The target was the SpoIIAA-like protein from Pontibacter, with the sequence: MVTPIPAATHDTPMREFKSATGKTYLTISHDKKNRWIYNNWTGYVSTDNVKVGSTSFLEVLQQTGCAFTLIDNRELVGPWDQSLEWIKNEWVPAAKKVGLRFYAHVVNKDTFAEAAALQMQDFVKGEFEMRVFYSMPDAQEWLQQQMSVPI

The starting nanobody, numbered sequentially rather than by an antibody scheme, was: QVQLQESGGGLVQAGGSLTLSCAVSGLVNKIILTGWFRQAPGKEREFVAAIRSIFGETYYTDSVKGRFTISRDNAKNTVFLQMNSLKPEDTAVYYCAAAKNGEGDDYDLESGYDYWGQGTQVTVSS

The two are predicted to dock like this:
Amino acid sequence: MVTPIPAATHDTPMREFKSATGKTYLTISHDKKNRWIYNNWTGYVSTDNVKVGSTSFLEVLQQTGCAFTLIDNRELVGPWDQSLEWIKNEWVPAAKKVGLRFYAHVVNKDTFAEAAALQMQDFVKGEFEMRVFYSMPDAQEWLQQQMSVPI
Amino acid sequence: QVQLQESGGGLVQAGGSLTLSCAVSGLVNKIILTGWFRQAPGKEREFVAAIRSIFGETYYTDSVKGRFTISRDNAKNTVFLQMNSLKPEDTAVYYCAAAKNGEGDDYDLESGYDYWGQGTQVTVSS
Repeated sequence: MVTPIPAATHDTPMREFKSATGKTYLTISHDKKNRWIYNNWTGYVSTDNVKVGSTSFLEVLQQTGCAFTLIDNRELVGPWDQSLEWIKNEWVPAAKKVGLRFYAHVVNKDTFAEAAALQMQDFVKGEFEMRVFYSMPDAQEWLQQQMSVPI
Repeated sequence: QVQLQESGGGLVQAGGSLTLSCAVSGLVNKIILTGWFRQAPGKEREFVAAIRSIFGETYYTDSVKGRFTISRDNAKNTVFLQMNSLKPEDTAVYYCAAAKNGEGDDYDLESGYDYWGQGTQVTVSS
């Protein structure tokens, strides 16, 4: 029986980002079956890591034309709120311009990652649809529902 | 289908300046990276400079840092290479290149680019 796995074993990531110590902090995958771009952030990240990875994520959206995204921050450790000013002023306008429409953001409750995600959700209002989730199935279901809505 | 046309090459004295232009046409909306490479006689083609499309981040080979500036005019779909303080060692054919399918982190590799111009000659005399 083949077990469905979120991109790591059957769909190699399009991009992999490693810290100076060689530890992977971000993978970006095009989940062609589910038709979204999947980001998996892991471990501690610097503001520079966020900038490098998030820029490449936009390039992937530009290259694929995909408007549906799933951001998995359940393995992200520590705060990323020092990146929020750059995200608000630079990344969000660029994401809208390259055609991002749906941004499902998965975190664990009561974490620094959750706190930053809720701040981001507030300032992206009116730019694209961002929604914070506490489970992968809920986020995936939401994205699937958005794909079923006629334009 | 992207087409690249270089211009602005020529003969210049050492210490002088030139601006190269690369006009990009066709399906330009998907280009993530535009760069310049050069090939001196008898040498392999080498990376000079590149610029990313989304935020305009720039990269330079060490020998041109502080002397060359790459820039972009999105309204005209044109990428420029401003070359100052030119040296005889800068003499080469300069090629514009564009990446549609690359990963962006291979900005200094020829394999990271999908489209190439025909080149423009730059000659720096003593």

All structures and binding outcomes described here were computational predictions, and none was measured.

The first candidate carried F55L and E57L in the binder's CDR2. Phe55 had rested against the target's Thr55, Leu58, Trp86, Glu90, Trp91 and Ala94, whereas Glu57 had no stable partner. When scored, the variant was predicted to be beneficial, and it became the parent sequence. Leu55 kept all those contacts except Leu58, and Leu57 reached the target's Lys51, Val52 and Thr55, although the binder's Gly102 lost a backbone hydrogen bond to Gln63. The added nonpolar packing probably helped, but neither swap was tested alone.

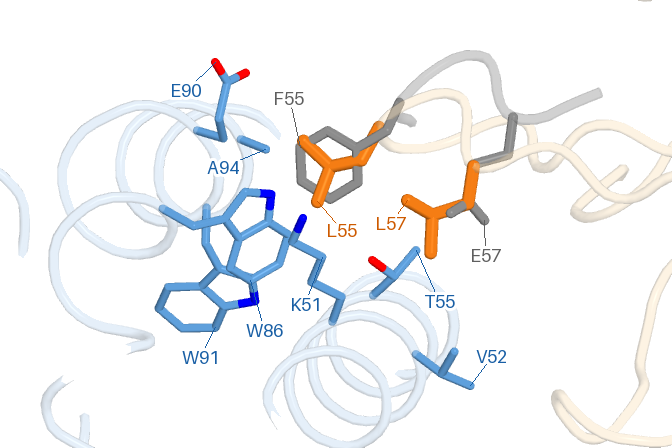
F55L and E57L beside target Lys51, Val52, Trp86 and Trp91, with old side chains gray, new ones orange and target residues blue. In every panel, a dashed line is a polar contact in that particular model; the text counts only contacts that most of the models share.

The next candidate combined I32D in CDR1 with K100L in CDR3. Ile32 had lain against the target's Glu59, and Lys100 had grazed its Gln63. The computed verdict was that binding worsened greatly, and both swaps were dropped. The binder could no longer be placed reliably, perhaps because Asp32 would bring a negative charge close to Glu59.

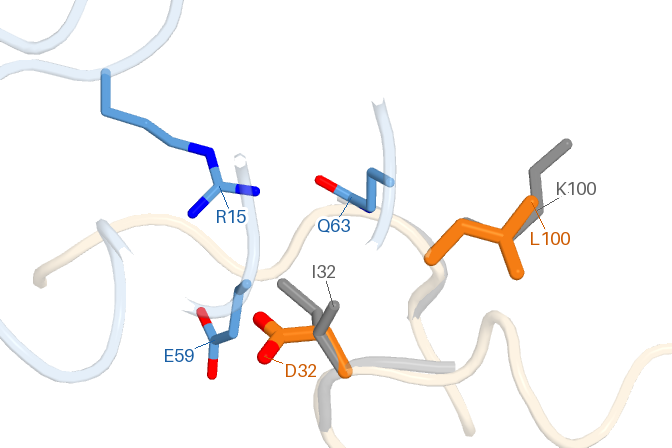
I32D and K100L, overlaid on the parent pose near target Arg15, Glu59 and Gln63.

K100S and N101M altered two CDR3 residues that had each brushed the target's Gln63. With these swaps present, the binder's hold was expected to stay about the same, so the parent sequence was retained. Ser100 made no lasting contact, while Met101 settled against Gln63 and the binder's Arg52 against target Thr55. This extra packing brought no evident advantage.

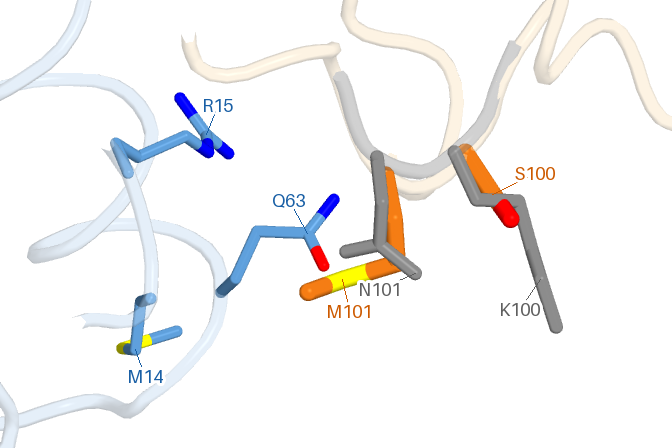
K100S and N101M with target Met14, Arg15 and Gln63.

R52S and Y59R both fell in CDR2, where Arg52 had formed a salt bridge with the target's Glu59 and Tyr59 had only just reached its Val52. The pair was predicted to be highly detrimental and was discarded. No dependable pose emerged. Serine is too short to replace arginine and carries no charge, so loss of the bridge was a plausible cause, though Y59R may have contributed.

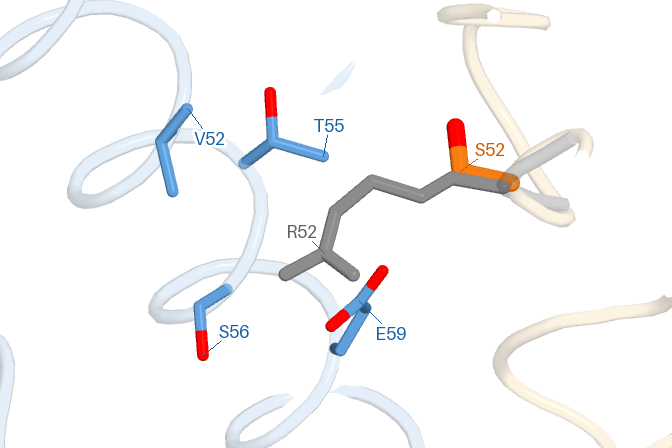
R52S, superimposed on the parent pose beside target Val52, Thr55, Ser56 and Glu59.

Another candidate paired L57D with D105E in CDR3. Leu57 had covered the target's Lys51, Val52 and Thr55, and Asp105 had skimmed its Phe17. Modelled binding deteriorated sharply, leaving the parent sequence in place. The complex had no convincing arrangement, possibly because a carboxylate is costly to bury where leucine had supplied a nonpolar surface.

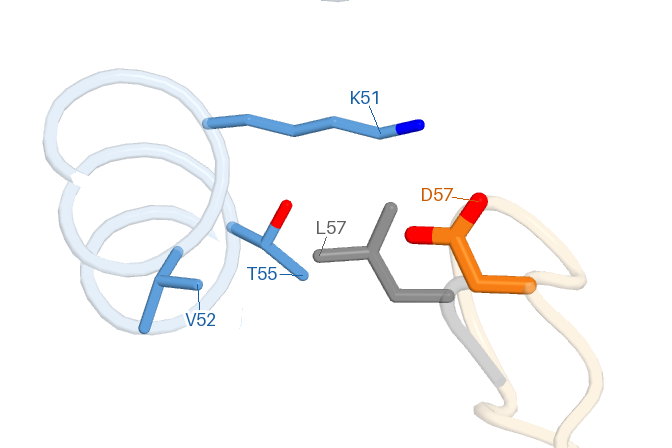
L57D with target Lys51, Val52 and Thr55.

I32V and G102E followed. Ile32 had contacted the target's Glu59, and the backbone of Gly102 had hydrogen-bonded to its Arg15. With both swaps, the predicted grip barely changed, and neither was kept. The pose shifted: Val32 still met Glu59, Glu102 merely grazed Arg15, and the binder's Asn29 lost its backbone hydrogen bond to target Gln62. A smaller nonpolar residue thus appeared acceptable at position 32.

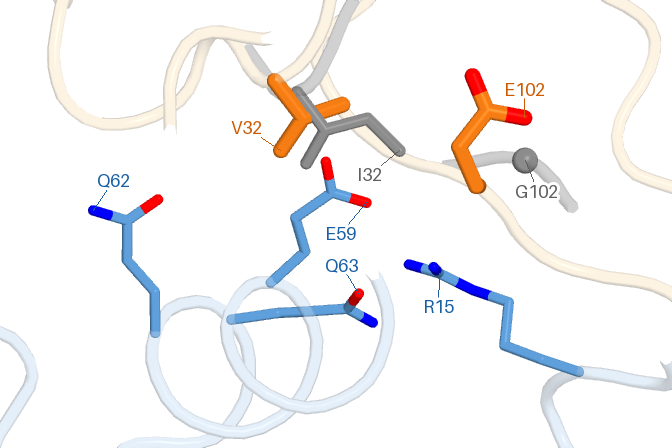
I32V and G102E among target Arg15, Glu59, Gln62 and Gln63.

I54V and L57H changed two aliphatic residues in CDR2. Ile54 had packed against the target's Leu58, Glu59 and Gln62, and Leu57 against its Lys51, Val52 and Thr55. The computed effect was severely detrimental, and the candidate was set aside. Its placement on the target was uncertain. Shortening one side chain and making the other a polar ring may have weakened their shared packing surface.

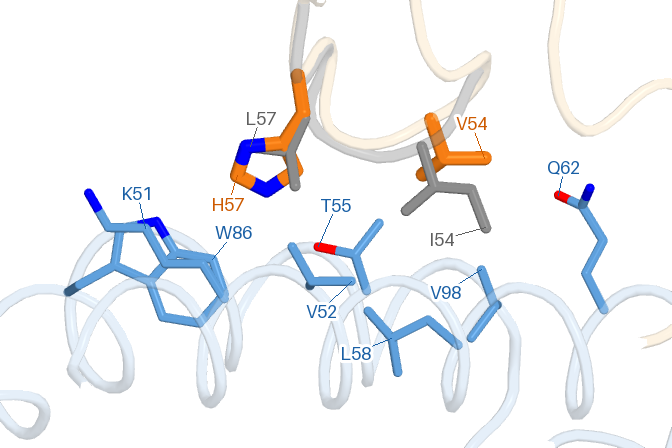
I54V and L57H, laid onto the parent pose near target Lys51, Val52, Thr55, Leu58 and Gln62.

I54V was also tried with R52Q, altering both the isoleucine beside target Leu58, Glu59 and Gln62 and the arginine paired with Glu59. The predicted verdict was much poorer binding, so the parent sequence stood. No trustworthy pose was found. Glutamine can donate hydrogen bonds but cannot form a salt bridge, which offered one explanation, although the shorter Val54 could have shared responsibility.

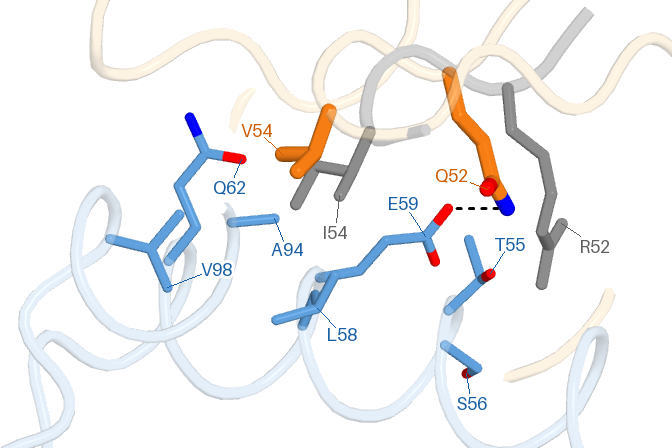
R52Q and I54V beside target Thr55, Leu58, Glu59 and Gln62.

R52N, L57Y and E103Q came together. Arg52 had bridged to the target's Glu59, Leu57 had rested on its Lys51, Val52 and Thr55, and Glu103 had lightly touched its Met14 and Arg15. With all three present, the binder's hold was expected to loosen drastically, and none was adopted. The model settled on no clear pose. The missing charge at 52 and the bulky ring at 57 were both reasonable suspects.

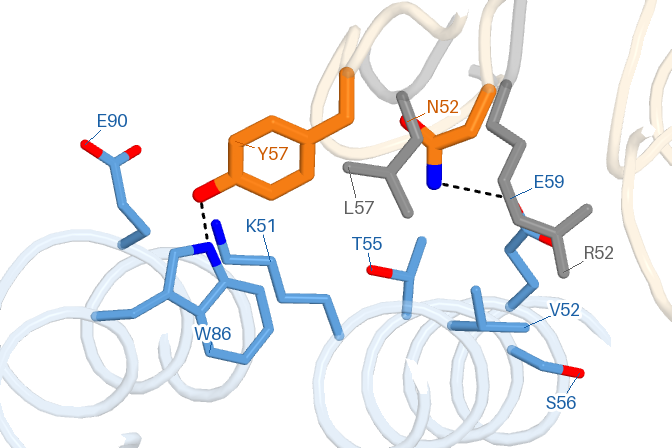
R52N and L57Y with target Lys51, Val52, Thr55 and Glu59.

G102Y and D105E were confined to CDR3, where Gly102 had made a backbone hydrogen bond to target Arg15 and Asp105 had brushed target Phe17. The variant was scored as inconsequential for predicted binding and was not carried forward. Both contacts persisted, consistent with a backbone bond needing no particular side chain. Tolerance of D105E here suggested that L57D had driven the decline in their earlier pairing.

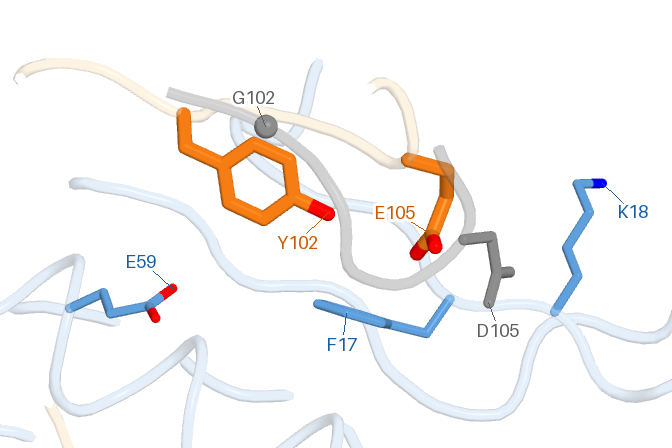
G102Y and D105E near target Phe17, Lys18 and Glu59.

R52Q was then combined with D105R, replacing the salt-bridge partner of target Glu59 and the aspartate at the edge of target Phe17. Computed binding worsened markedly, and the parent sequence was unchanged. Again the binder found no reliable position. Removal of Arg52 had now accompanied this result alongside several different swaps, strengthening the inference that its bridge mattered.

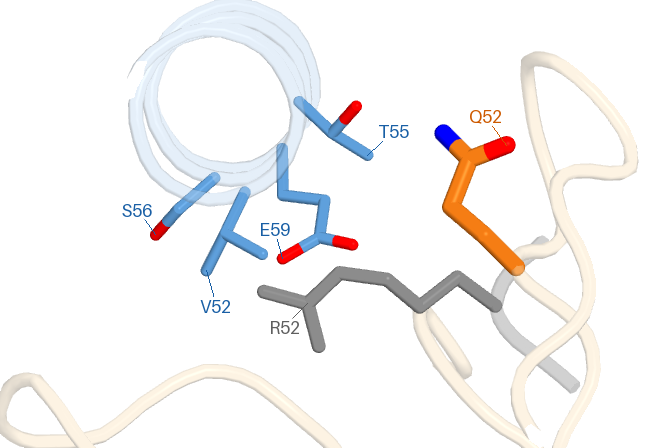
R52Q with target Val52, Thr55, Ser56 and Glu59.

The following candidate introduced S53W in CDR2 and E103P in CDR3. Ser53 had lacked a consistent contact, and Glu103 had grazed the target's Met14 and Arg15. Provided both swaps were present, the hold was predicted to tighten, and this became the parent sequence. Trp53 also lacked a partner, and Pro103 only brushed Arg15. The binder's Lys30 gained packing against target Gln62, while Asn29 lost its backbone bond to that residue. These contacts did not clearly explain the gain, though proline may have stiffened the loop.

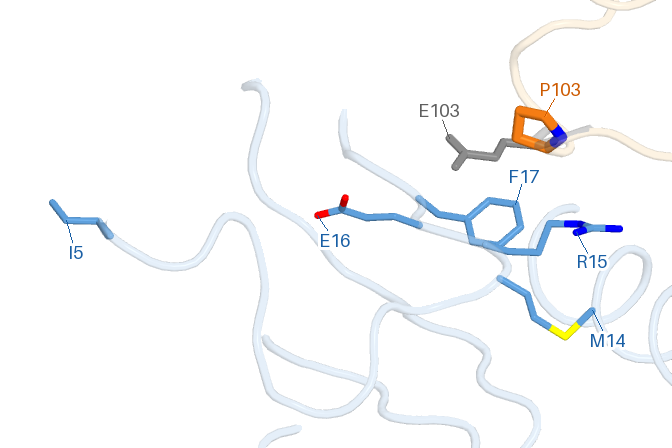
E103P beside target Met14, Arg15, Glu16 and Phe17.

L57F and G104D replaced the leucine lying on target Lys51, Val52 and Thr55 and a CDR3 glycine just touching target Phe17. The variant was predicted to be strongly detrimental and was rejected. Asp104 formed a salt bridge with the target's Arg15, hydrogen-bonded to its Glu16 backbone and packed against Glu16 and Phe17. However, Phe57 lost target Thr55, and Lys30 lost target Gln62. The new polar contacts may not have repaid the cost of burying a charge or of fitting a ring at 57.

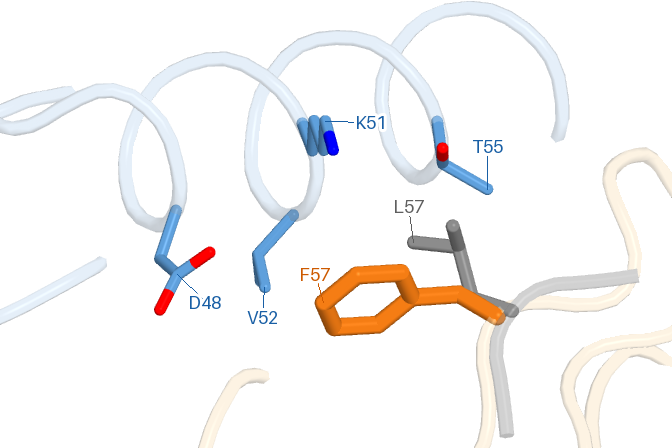
L57F with target Asp48, Lys51, Val52 and Thr55.

R52A and G102T were examined next. Arg52 had packed against the target's Thr55 while bridging to Glu59, and the Gly102 backbone had bonded to its Arg15. The modelled verdict was far weaker binding, so neither swap was retained. Ala52 and Thr102 scarcely reached those partners. The binder's Lys30 also left target Gln62, and its Leu55 exchanged Glu90 for Leu58. Since the bond from position 102 had earlier been lost at little cost, the missing arginine seemed the likelier cause.

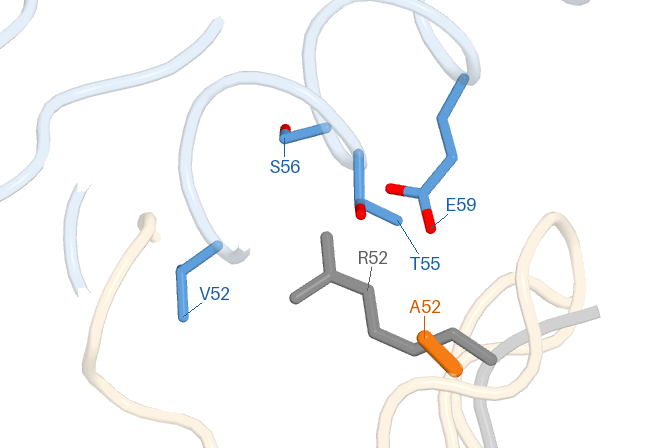
R52A near target Val52, Thr55, Ser56 and Glu59.

L33I in CDR1 was joined by G102L and G112S in CDR3. Of the old residues, only Gly102 had engaged the target consistently, through its backbone bond to Arg15. With these swaps, the binder's grip was expected to strengthen, and all three entered the parent sequence. Ile33 and Ser112 made no stable contact and Leu102 only skimmed Arg15, but the binder's Asp105 gained packing against target Val52. An indirect effect on loop shape was possible, though no single swap could be credited.

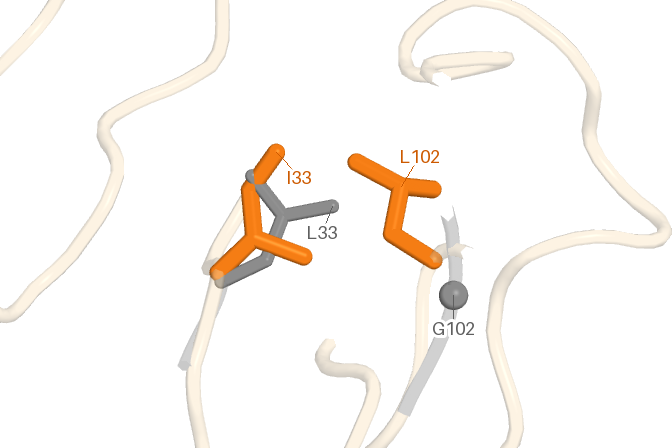
G102L and L33I, with no target residue close enough to be drawn.

A further candidate carried K30F, L55F and D105S. Lys30 had brushed the target's Gln63, Leu55 had sat among its Thr55, Trp86, Glu90, Trp91 and Ala94, and Asp105 had lain against its Phe17 and Val52. Scoring predicted a very detrimental effect, and the swaps were dropped. Phe30 remained peripheral and Phe55 added target Leu58, but Ser105 only grazed Glu16 and Phe17, and the binder's Ile54 lost Gln62. The larger ring may have displaced its neighbour while serine thinned the CDR3 contact.

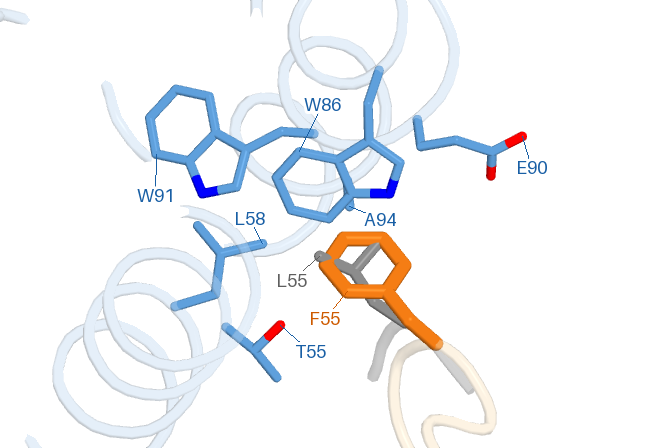
L55F among target Thr55, Leu58, Trp86, Glu90, Trp91 and Ala94.

L55Y and P103G changed the leucine beside target Trp86 and Trp91 and the proline that by now shared a backbone-to-backbone hydrogen bond with target Glu16. Predicted binding fell steeply, and the parent sequence was kept. No pose could be assigned with confidence. Tyrosine may have been too large or polar for the site, and glycine may have left CDR3 too flexible.

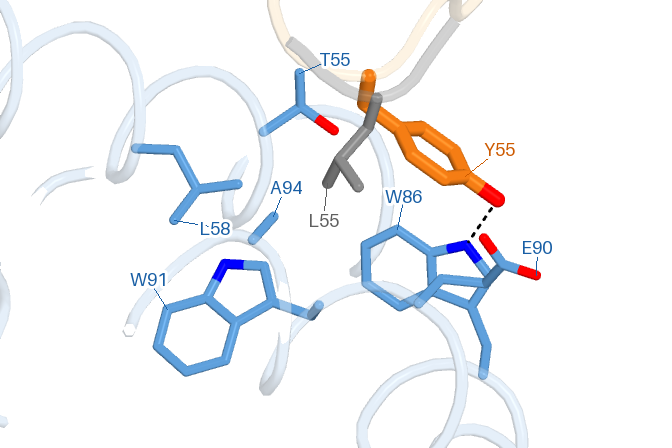
L55Y with target Thr55, Leu58, Trp86, Glu90, Trp91 and Ala94.

L102R and P103I altered adjacent residues, of which Leu102 had lightly touched target Arg15 and Pro103 had bonded to the backbone of target Glu16. With this pair present, the hold was expected to loosen, and it was not adopted. Arg102 still only brushed Arg15, while Ile103 lost the bond and grazed the target's Arg15, Ser56 and Glu59. The binder's Asp105 traded packing on Val52 for a hydrogen bond to the target's Lys18 backbone, suggesting a less favorable seating of the loop.

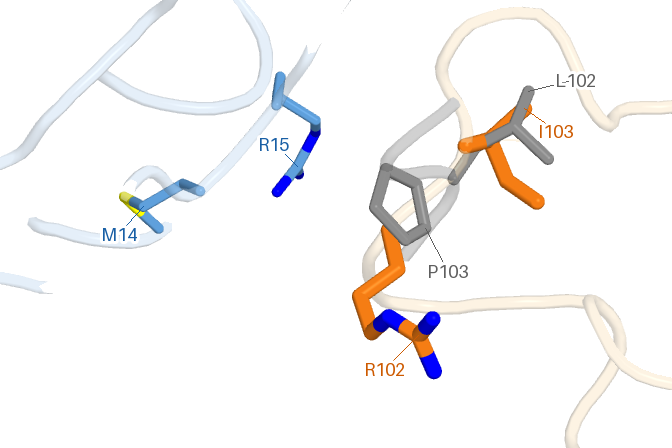
L102R and P103I near target Met14 and Arg15.

The best design overall carried L33I, S53W, F55L, E57L, G102L, E103P and G112S. It was predicted to bind far better than the starting nanobody, with moderate confidence in the modelled interface. Its sequence was: QVQLQESGGGLVQAGGSLTLSCAVSGLVNKIIITGWFRQAPGKEREFVAAIRWILGLTYYTDSVKGRFTISRDNAKNTVFLQMNSLKPEDTAVYYCAAAKNLPGDDYDLESSYDYWGQGTQVTVSS

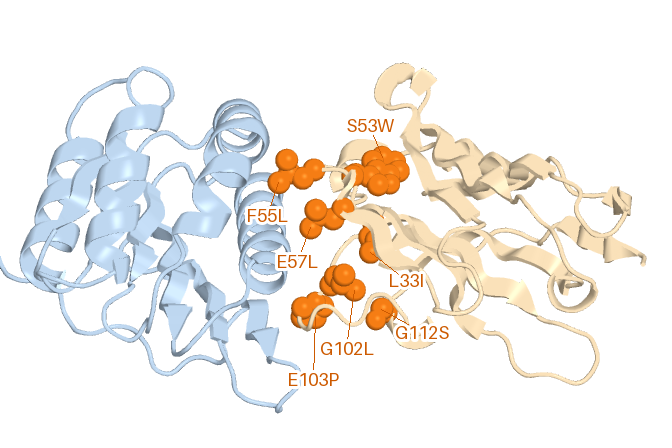
The final complex, with the target pale blue, the binder pale orange and side chains differing from the start shown as orange spheres.

Taken together, the predictions favored a binder whose CDR2 presented one positive charge and a compact aliphatic surface to the target's helices. Arg52 paired with target Glu59, Ile54 packed against Leu58, Glu59 and Gln62, Leu55 occupied the patch around Trp86 and Trp91, and Leu57 covered Lys51 and Thr55. In CDR1, isoleucine or valine suited position 32 beside Glu59. CDR3 worked partly through its backbone, with Lys100 bonding to target Gln63 and Pro103 to Glu16, while Asn101 hydrogen-bonded to Arg15 and Asp105 rested on Phe17 and Val52. Binder positions 100 to 102 accepted varied side chains, whereas proline appeared preferable at 103.

The predictions disfavored candidates that removed Arg52, shortened Ile54, replaced Leu55 or Leu57 with an aromatic residue, or placed aspartate at 32 or 57. Because the swaps always came in groups, these preferences remained inferences, but new contacts elsewhere never made up for disturbing that CDR2 core.